# Mutating a nanobody against a response regulator receiver domain

The target is a response regulator receiver domain protein from Sporocytophaga.

Target sequence: MDQIFVIDDDSISNFLVEKLLVKLNFCKEVKIFTNGLEAYRHLLVSEKLPSLIFLDIDMPVMDGYEFINQLKKSGLDKKIPVLVFTNFNREEEKLRLLGDFKVVQKPLTLEKMQMLFPATAF

Starting nanobody: EVQLVESGGGTVQPGGSLRLSCEVSGTFASILGMGWDRQAPGKQRELVATIRSDGIPIYADSVKGRFAISRDKDKNTVYLEMNNLKPEDTAVYYCDVFYRRPGTTRPAYSWGQGTQVTVSS

Computed backbone of the complex, before any changes:
Amino acid sequence: MDQIFVIDDDSISNFLVEKLLVKLNFCKEVKIFTNGLEAYRHLLVSEKLPSLIFLDIDMPVMDGYEFINQLKKSGLDKKIPVLVFTNFNREEEKLRLLGDFKVVQKPLTLEKMQMLFPATAF
Amino acid sequence: EVQLVESGGGTVQPGGSLRLSCEVSGTFASILGMGWDRQAPGKQRELVATIRSDGIPIYADSVKGRFAISRDKDKNTVYLEMNNLKPEDTAVYYCDVFYRRPGTTRPAYSWGQGTQVTVSS
């Protein structure tokens, strides 16, 4: 993949995800955003869209639910794959409100990457 | 280019202890983190422990409370103290480094040749 966004305010989570993606040589570039608004503003002005977004739900300023709503309003949800990233500490009903997005429990691991991307050789 | 040299592996009985060390040398602009992965026979490589450049340690759930990671920043050396070892800890342990090369902002990842840890009675 070319560029991946990681949208999460947790510095430990961001470190682990970036390290794993670099270790796997999964993409050419990782761009980290600490809230949804920062990421969404970047999407609006960028000529190039990311190949994939890892999105945390619990963030300040603009949380993952609102970020997904903005993507849907702009039609970008149909152009950019999104993986939702959560601790599963929330009620399962709230997770279903995200729609038909794949949800991954933290932390991201090699095993989870192999399950998510079975055609990729790791 | 970086080089990593692991040492301190060996064979111990269940409940025993080992201390791994790893020295990182070569050319880098900065170290973002150092740590260990492991690979047991027939299993995939997994994170064991890593220590960030700010000193914050991160552990796999399977080793929390038994393993302790530390770093000597003057020597670019990372240590893993392994206590109360169990047969399931038997694996090759690989030192790794997450770092930036000079002249680029993109991070890089390198890992060593590994050191064998065997826990058997």

The nanobody, numbered sequentially along its chain, sits mainly against a target helix. Its Ile58 (CDR2), Phe98 and Tyr109 (CDR3) pack along that helix, while Asp96 and Asp37 form salt bridges with target Lys19 and Lys23, respectively. Binder Arg52 hydrogen-bonds to target Ser11, Arg106 to the backbone of target Lys28, and Gln44 to target Gln114.

All structures and binding effects here are computed, not measured, and may be mistaken. Each round mutates the parent sequence, the best nanobody so far, and is compared with it.

## Round 1

What does changing alanine 108 to tryptophan in CDR3 do?

Prediction: It is expected to hurt badly. Ala108 only grazes target Val22, and the variant has no reliable pose. The bulky ring may not fit here.

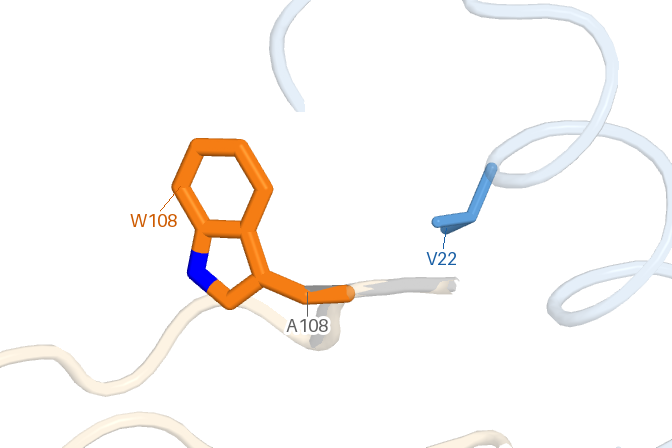
Alanine 108 to tryptophan near Val22, with the old side chain gray, the new orange and target residues blue. Each close-up shows one of several predicted models, with close polar atoms joined by dashes; the text goes by what most predictions agree on, which may be fewer bonds.

## Round 2

How does phenylalanine 98 to glutamate fare?

Prediction: Expect it to hurt greatly. Phe98 packs against target Phe15, Glu18, Lys19 and Val22. Glutamate yields no convincing complex, probably because it replaces a central hydrophobic contact with a charge.

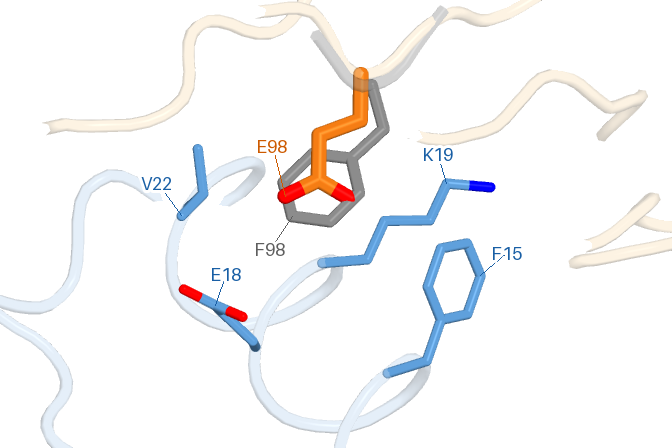
Phenylalanine 98 to glutamate by target Phe15, Glu18, Lys19 and Val22.

## Round 3

What about proline 107 to glutamate in CDR3?

Prediction: This is expected to hurt severely. Pro107 brushes target Glu18 and Val22, and the variant cannot be placed reliably. Repulsion from Glu18 is a plausible cause.

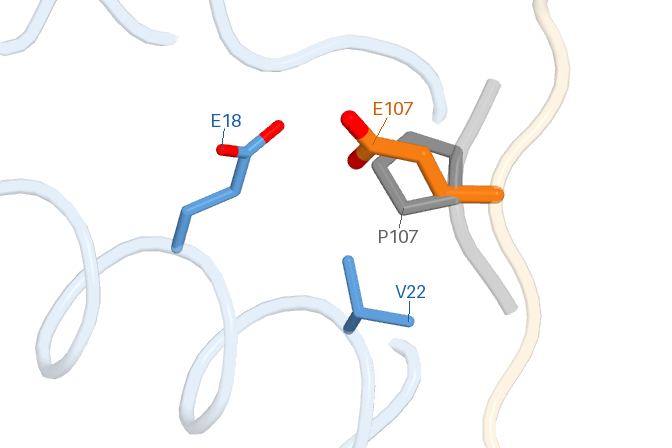
Proline 107 to glutamate beside target Glu18 and Val22.

## Round 4

Does leucine 32 to isoleucine in CDR1 matter?

Prediction: Little change is expected, so the parent sequence stays. Isoleucine packs against target Phe15, which leucine only skims, but the closer contact brings no clear benefit.

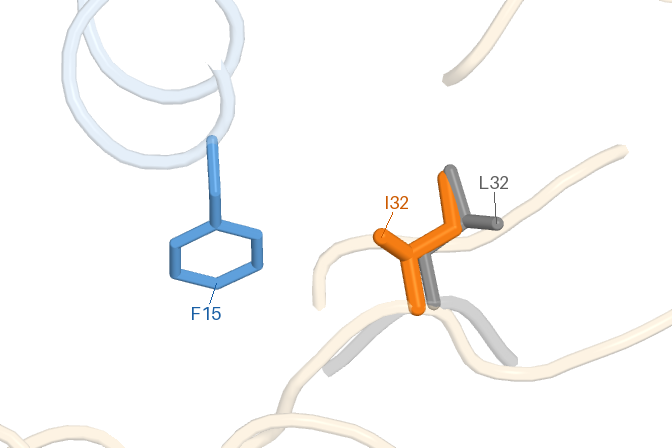
Leucine 32 to isoleucine beside target Phe15.

## Round 5

What follows from isoleucine 56 to leucine in CDR2?

Prediction: It is expected to hurt substantially, leaving no dependable pose. Ile56 makes only glancing contact with target Ile12, so the contacts do not explain this.

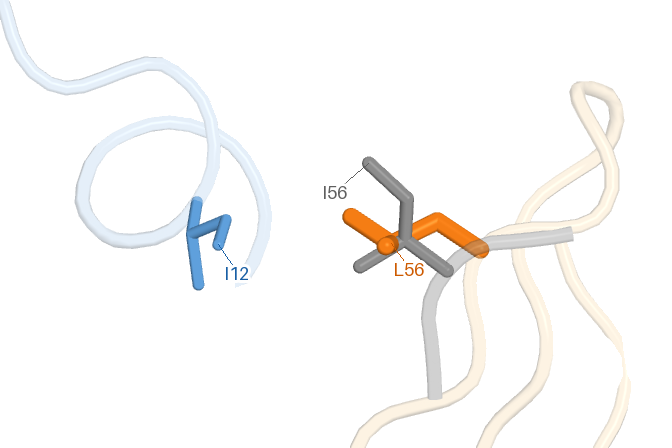
Isoleucine 56 to leucine near target Ile12.

## Round 6

What if glycine 33 to tyrosine, threonine 50 to serine and phenylalanine 98 to tyrosine come together?

Prediction: The combination is expected to hurt heavily and finds no reliable placement. Gly33 (CDR1), Thr50 (CDR2) and Phe98 all border target Phe15. Crowding there is possible, but no mutation can be singled out.

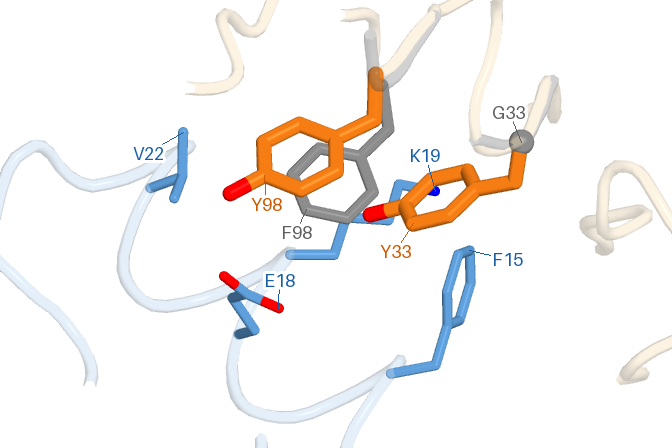
Glycine 33 and phenylalanine 98 to tyrosine by target Phe15, Glu18, Lys19 and Val22.

## Round 7

How do arginine 52 to histidine, phenylalanine 98 to aspartate and tyrosine 109 to tryptophan combine?

Prediction: They are expected to hurt sharply, with no credible complex. Any could be responsible: Arg52 bonds to target Ser11, Phe98 supplies central packing, and Tyr109 covers target Lys19, Val22 and Lys23.

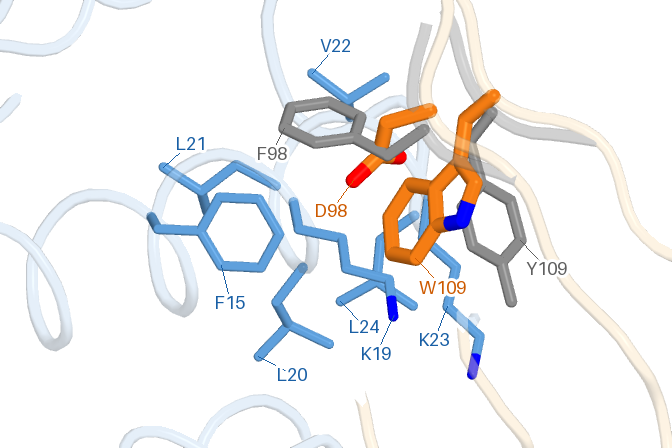
Phenylalanine 98 to aspartate and tyrosine 109 to tryptophan by target Phe15, Lys19, Val22 and Lys23.

## Round 8

What is the effect of aspartate 96 to serine in CDR3?

Prediction: Expect this to hurt a great deal. Neutral serine cannot replace the salt bridge to target Lys19, and the pose becomes uncertain, suggesting that this pair anchors the nanobody.

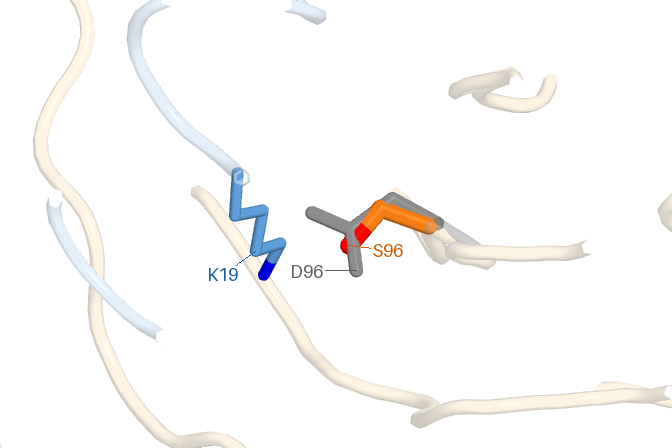
Aspartate 96 to serine facing target Lys19.

## Round 9

Where does tyrosine 109 to arginine lead?

Prediction: It is expected to hurt badly, and no dependable pose emerges. Tyrosine lies against target Lys19, Val22 and Lys23, where the lysines would probably repel another positive charge.

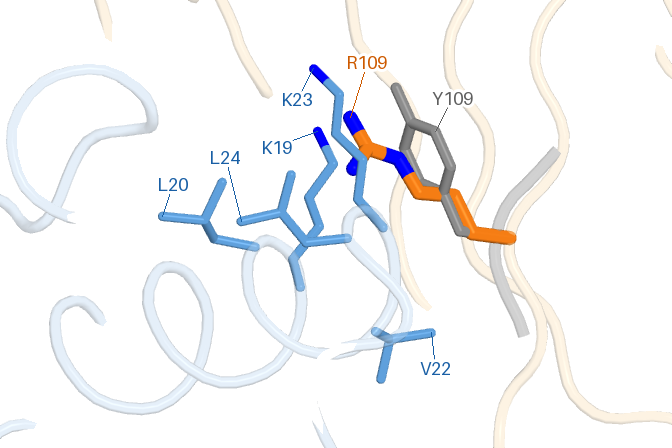
Tyrosine 109 to arginine by target Lys19, Val22 and Lys23.

## Round 10

How about isoleucine 58 to phenylalanine?

Prediction: It should neither help nor hurt appreciably, and is not kept. The ring retains packing on target Ile12 and Leu16 but loses Phe15. Binder Thr50 gains a hydrogen bond to target Lys19 and Arg52 packs against Ile12, perhaps compensating.

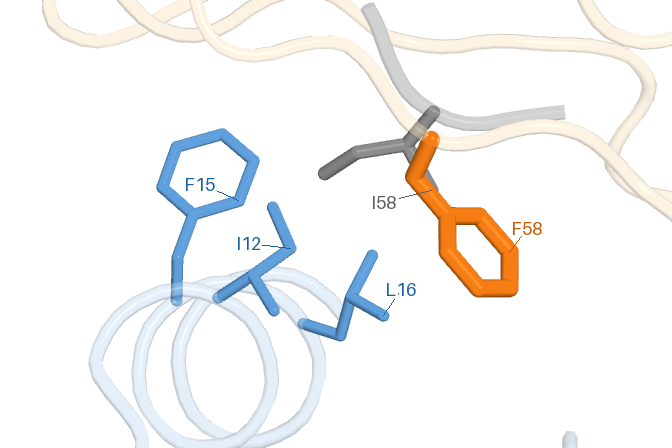
Isoleucine 58 to phenylalanine by target Ile12, Phe15 and Leu16.

## Round 11

What comes of arginine 52 to glycine, aspartate 96 to phenylalanine and arginine 106 to aspartate?

Prediction: Together they are expected to hurt severely, leaving the placement unresolved. They replace the partners of target Ser11, Lys19 and Lys28. Given round 8, losing Asp96 might suffice.

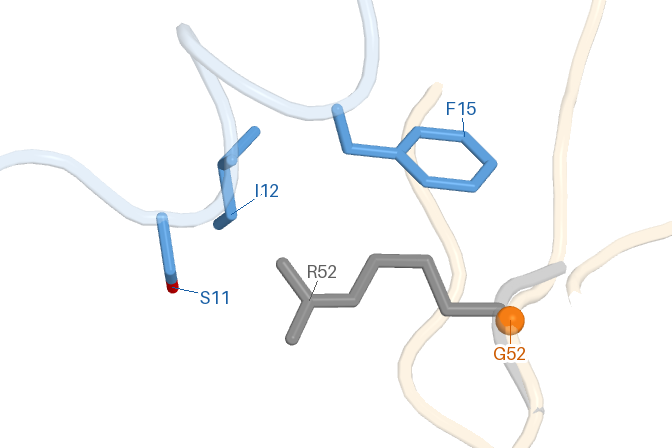
Arginine 52 to glycine by target Ser11, Ile12 and Phe15.

## Round 12

What does phenylalanine 98 to asparagine do?

Prediction: Expect it to hurt greatly. Neutral asparagine, like glutamate, gives no reliable pose, suggesting that what counts is the lost packing between target Phe15 and Val22.

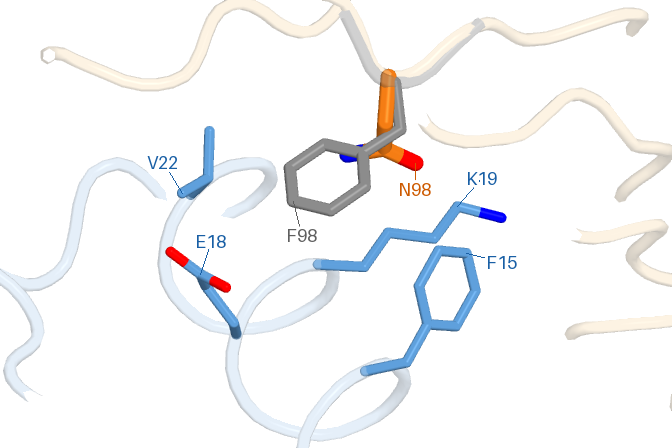
Phenylalanine 98 to asparagine by target Phe15, Glu18, Lys19 and Val22.

## Round 13

How does leucine 32 to methionine fare?

Prediction: It is expected to help, and the variant becomes the parent sequence. Methionine still skims target Phe15 and now brushes Glu18, while binder Pro107 packs against target Val22. The flexible side chain may let the loops settle differently.

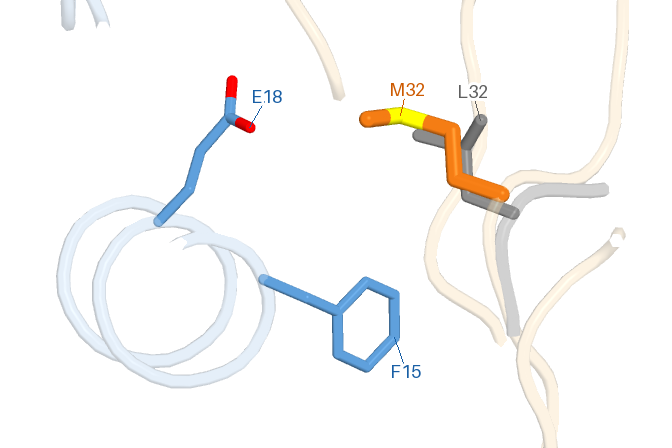
Leucine 32 to methionine near target Phe15 and Glu18.

## Round 14

What about methionine 32 to glutamate, proline 107 to glutamate and tyrosine 109 to glycine?

Prediction: This set is expected to hurt heavily, giving no convincing complex. Both acids replace residues near target Glu18, and glycine removes the side chain lying on target Lys19 and Lys23. Their shares cannot be separated.

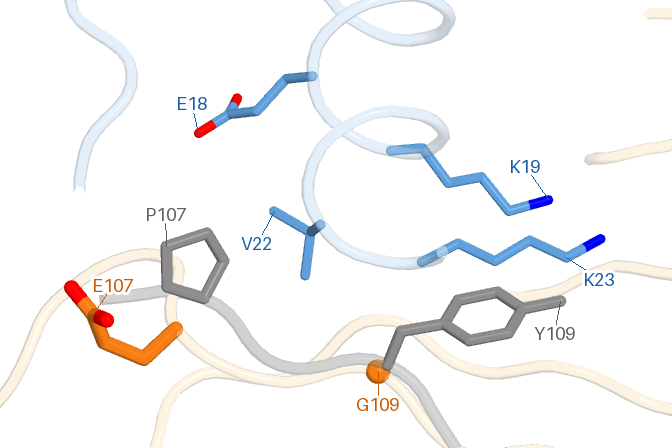
Proline 107 to glutamate and tyrosine 109 to glycine by target Glu18, Lys19, Val22 and Lys23.

## Round 15

What follows from threonine 50 to aspartate?

Prediction: Expect this to help; it joins Met32 in the parent sequence. Threonine only grazes target Phe15, Leu16 and Lys19. Aspartate packs against Phe15 and Lys19 and forms a salt bridge with the lysine, the likely source of the gain.

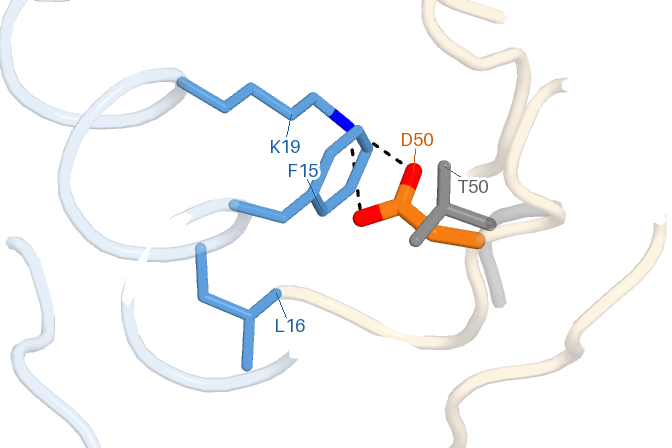
Threonine 50 to aspartate by target Phe15, Leu16 and Lys19.

## Round 16

How do aspartate 96 to serine, phenylalanine 98 to isoleucine and tyrosine 109 to leucine combine?

Prediction: They are expected to hurt badly, with no trustworthy pose. Asp96's bridge to target Lys19 goes, along with two rings lying on the helix. Ser96 was damaging alone, so this says little about the other mutations.

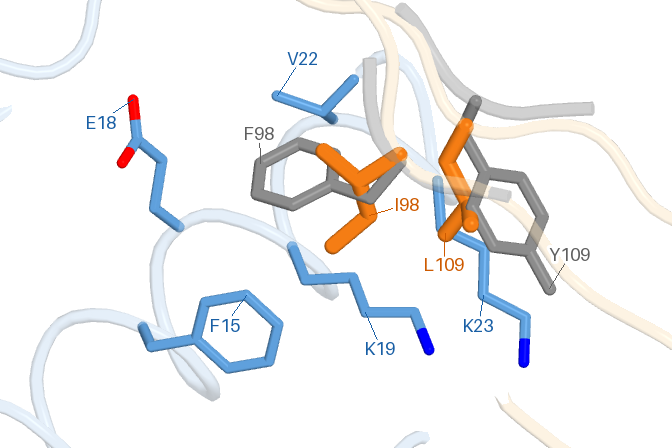
Phenylalanine 98 to isoleucine and tyrosine 109 to leucine by target Phe15, Lys19, Val22 and Lys23.

## Round 17

Does isoleucine 56 to valine matter?

Prediction: No appreciable effect is expected, and Ile56 stays. Valine packs against target Ile12, which isoleucine just brushes. Both branch next to the backbone, unlike leucine, so the loop may prefer that shape.

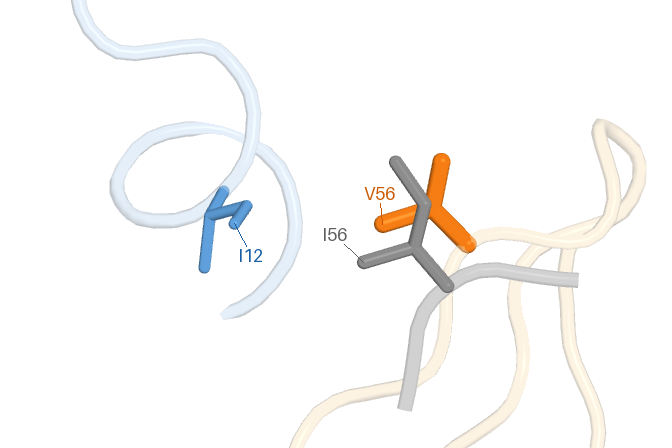
Isoleucine 56 to valine beside target Ile12.

## Round 18

What comes of methionine 32 to leucine, proline 107 to lysine and tyrosine 109 to valine?

Prediction: The trio is expected to help and is carried forward. Leu32 keeps only a light contact with target Phe15. Lys107 retains proline's packing on target Val22 and adds a salt bridge to Glu18. Val109 covers target Val22 as well as tyrosine's partners, Lys19 and Lys23. That last lysine also gains a salt bridge from binder Asp96 and packing from Trp111, perhaps because valine leaves more room. No single mutation can take the credit.

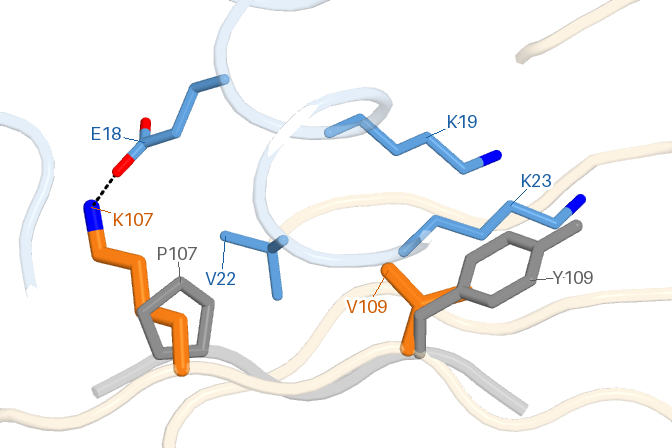
Proline 107 to lysine and tyrosine 109 to valine by target Glu18, Lys19, Val22 and Lys23.

## The resulting design

The best design, from round 18, differs from the start by Asp50, Lys107 and Val109. Its predicted binding is far better than the start's, and its interface is modelled with confidence.

Final nanobody: EVQLVESGGGTVQPGGSLRLSCEVSGTFASILGMGWDRQAPGKQRELVADIRSDGIPIYADSVKGRFAISRDKDKNTVYLEMNNLKPEDTAVYYCDVFYRRPGTTRKAVSWGQGTQVTVSS

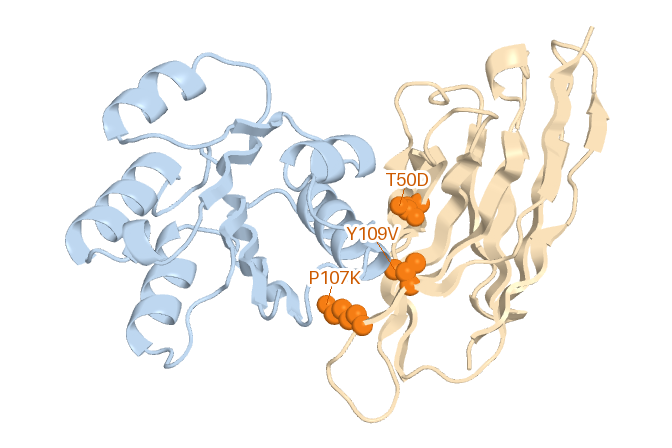
The final complex, with the target pale blue, the nanobody pale orange and side chains differing from the start as orange spheres.

## What this target wants

The predictions favor hydrophobic packing along the target helix, surrounded by complementary charges. Binder Phe98 spans target Phe15 to Val22, and position 58 accepts isoleucine or phenylalanine against target Ile12 and Leu16. Position 32 suits leucine, isoleucine or methionine, and position 56 isoleucine or valine.

Acids suit the target's lysines: binder Asp50 and Asp96 for Lys19, and Asp37 and Asp96 for Lys23. Target Glu18 appears to prefer a positive partner at 107, and compact valine fits at 109, though these were only tested together. Binder Arg52 and Gln44 retain their hydrogen bonds, but neither was mutated alone.

The predictions argue against removing Asp96 or putting a polar residue at 98, and against glutamate at 107, arginine at 109, tryptophan at 108 and leucine at 56.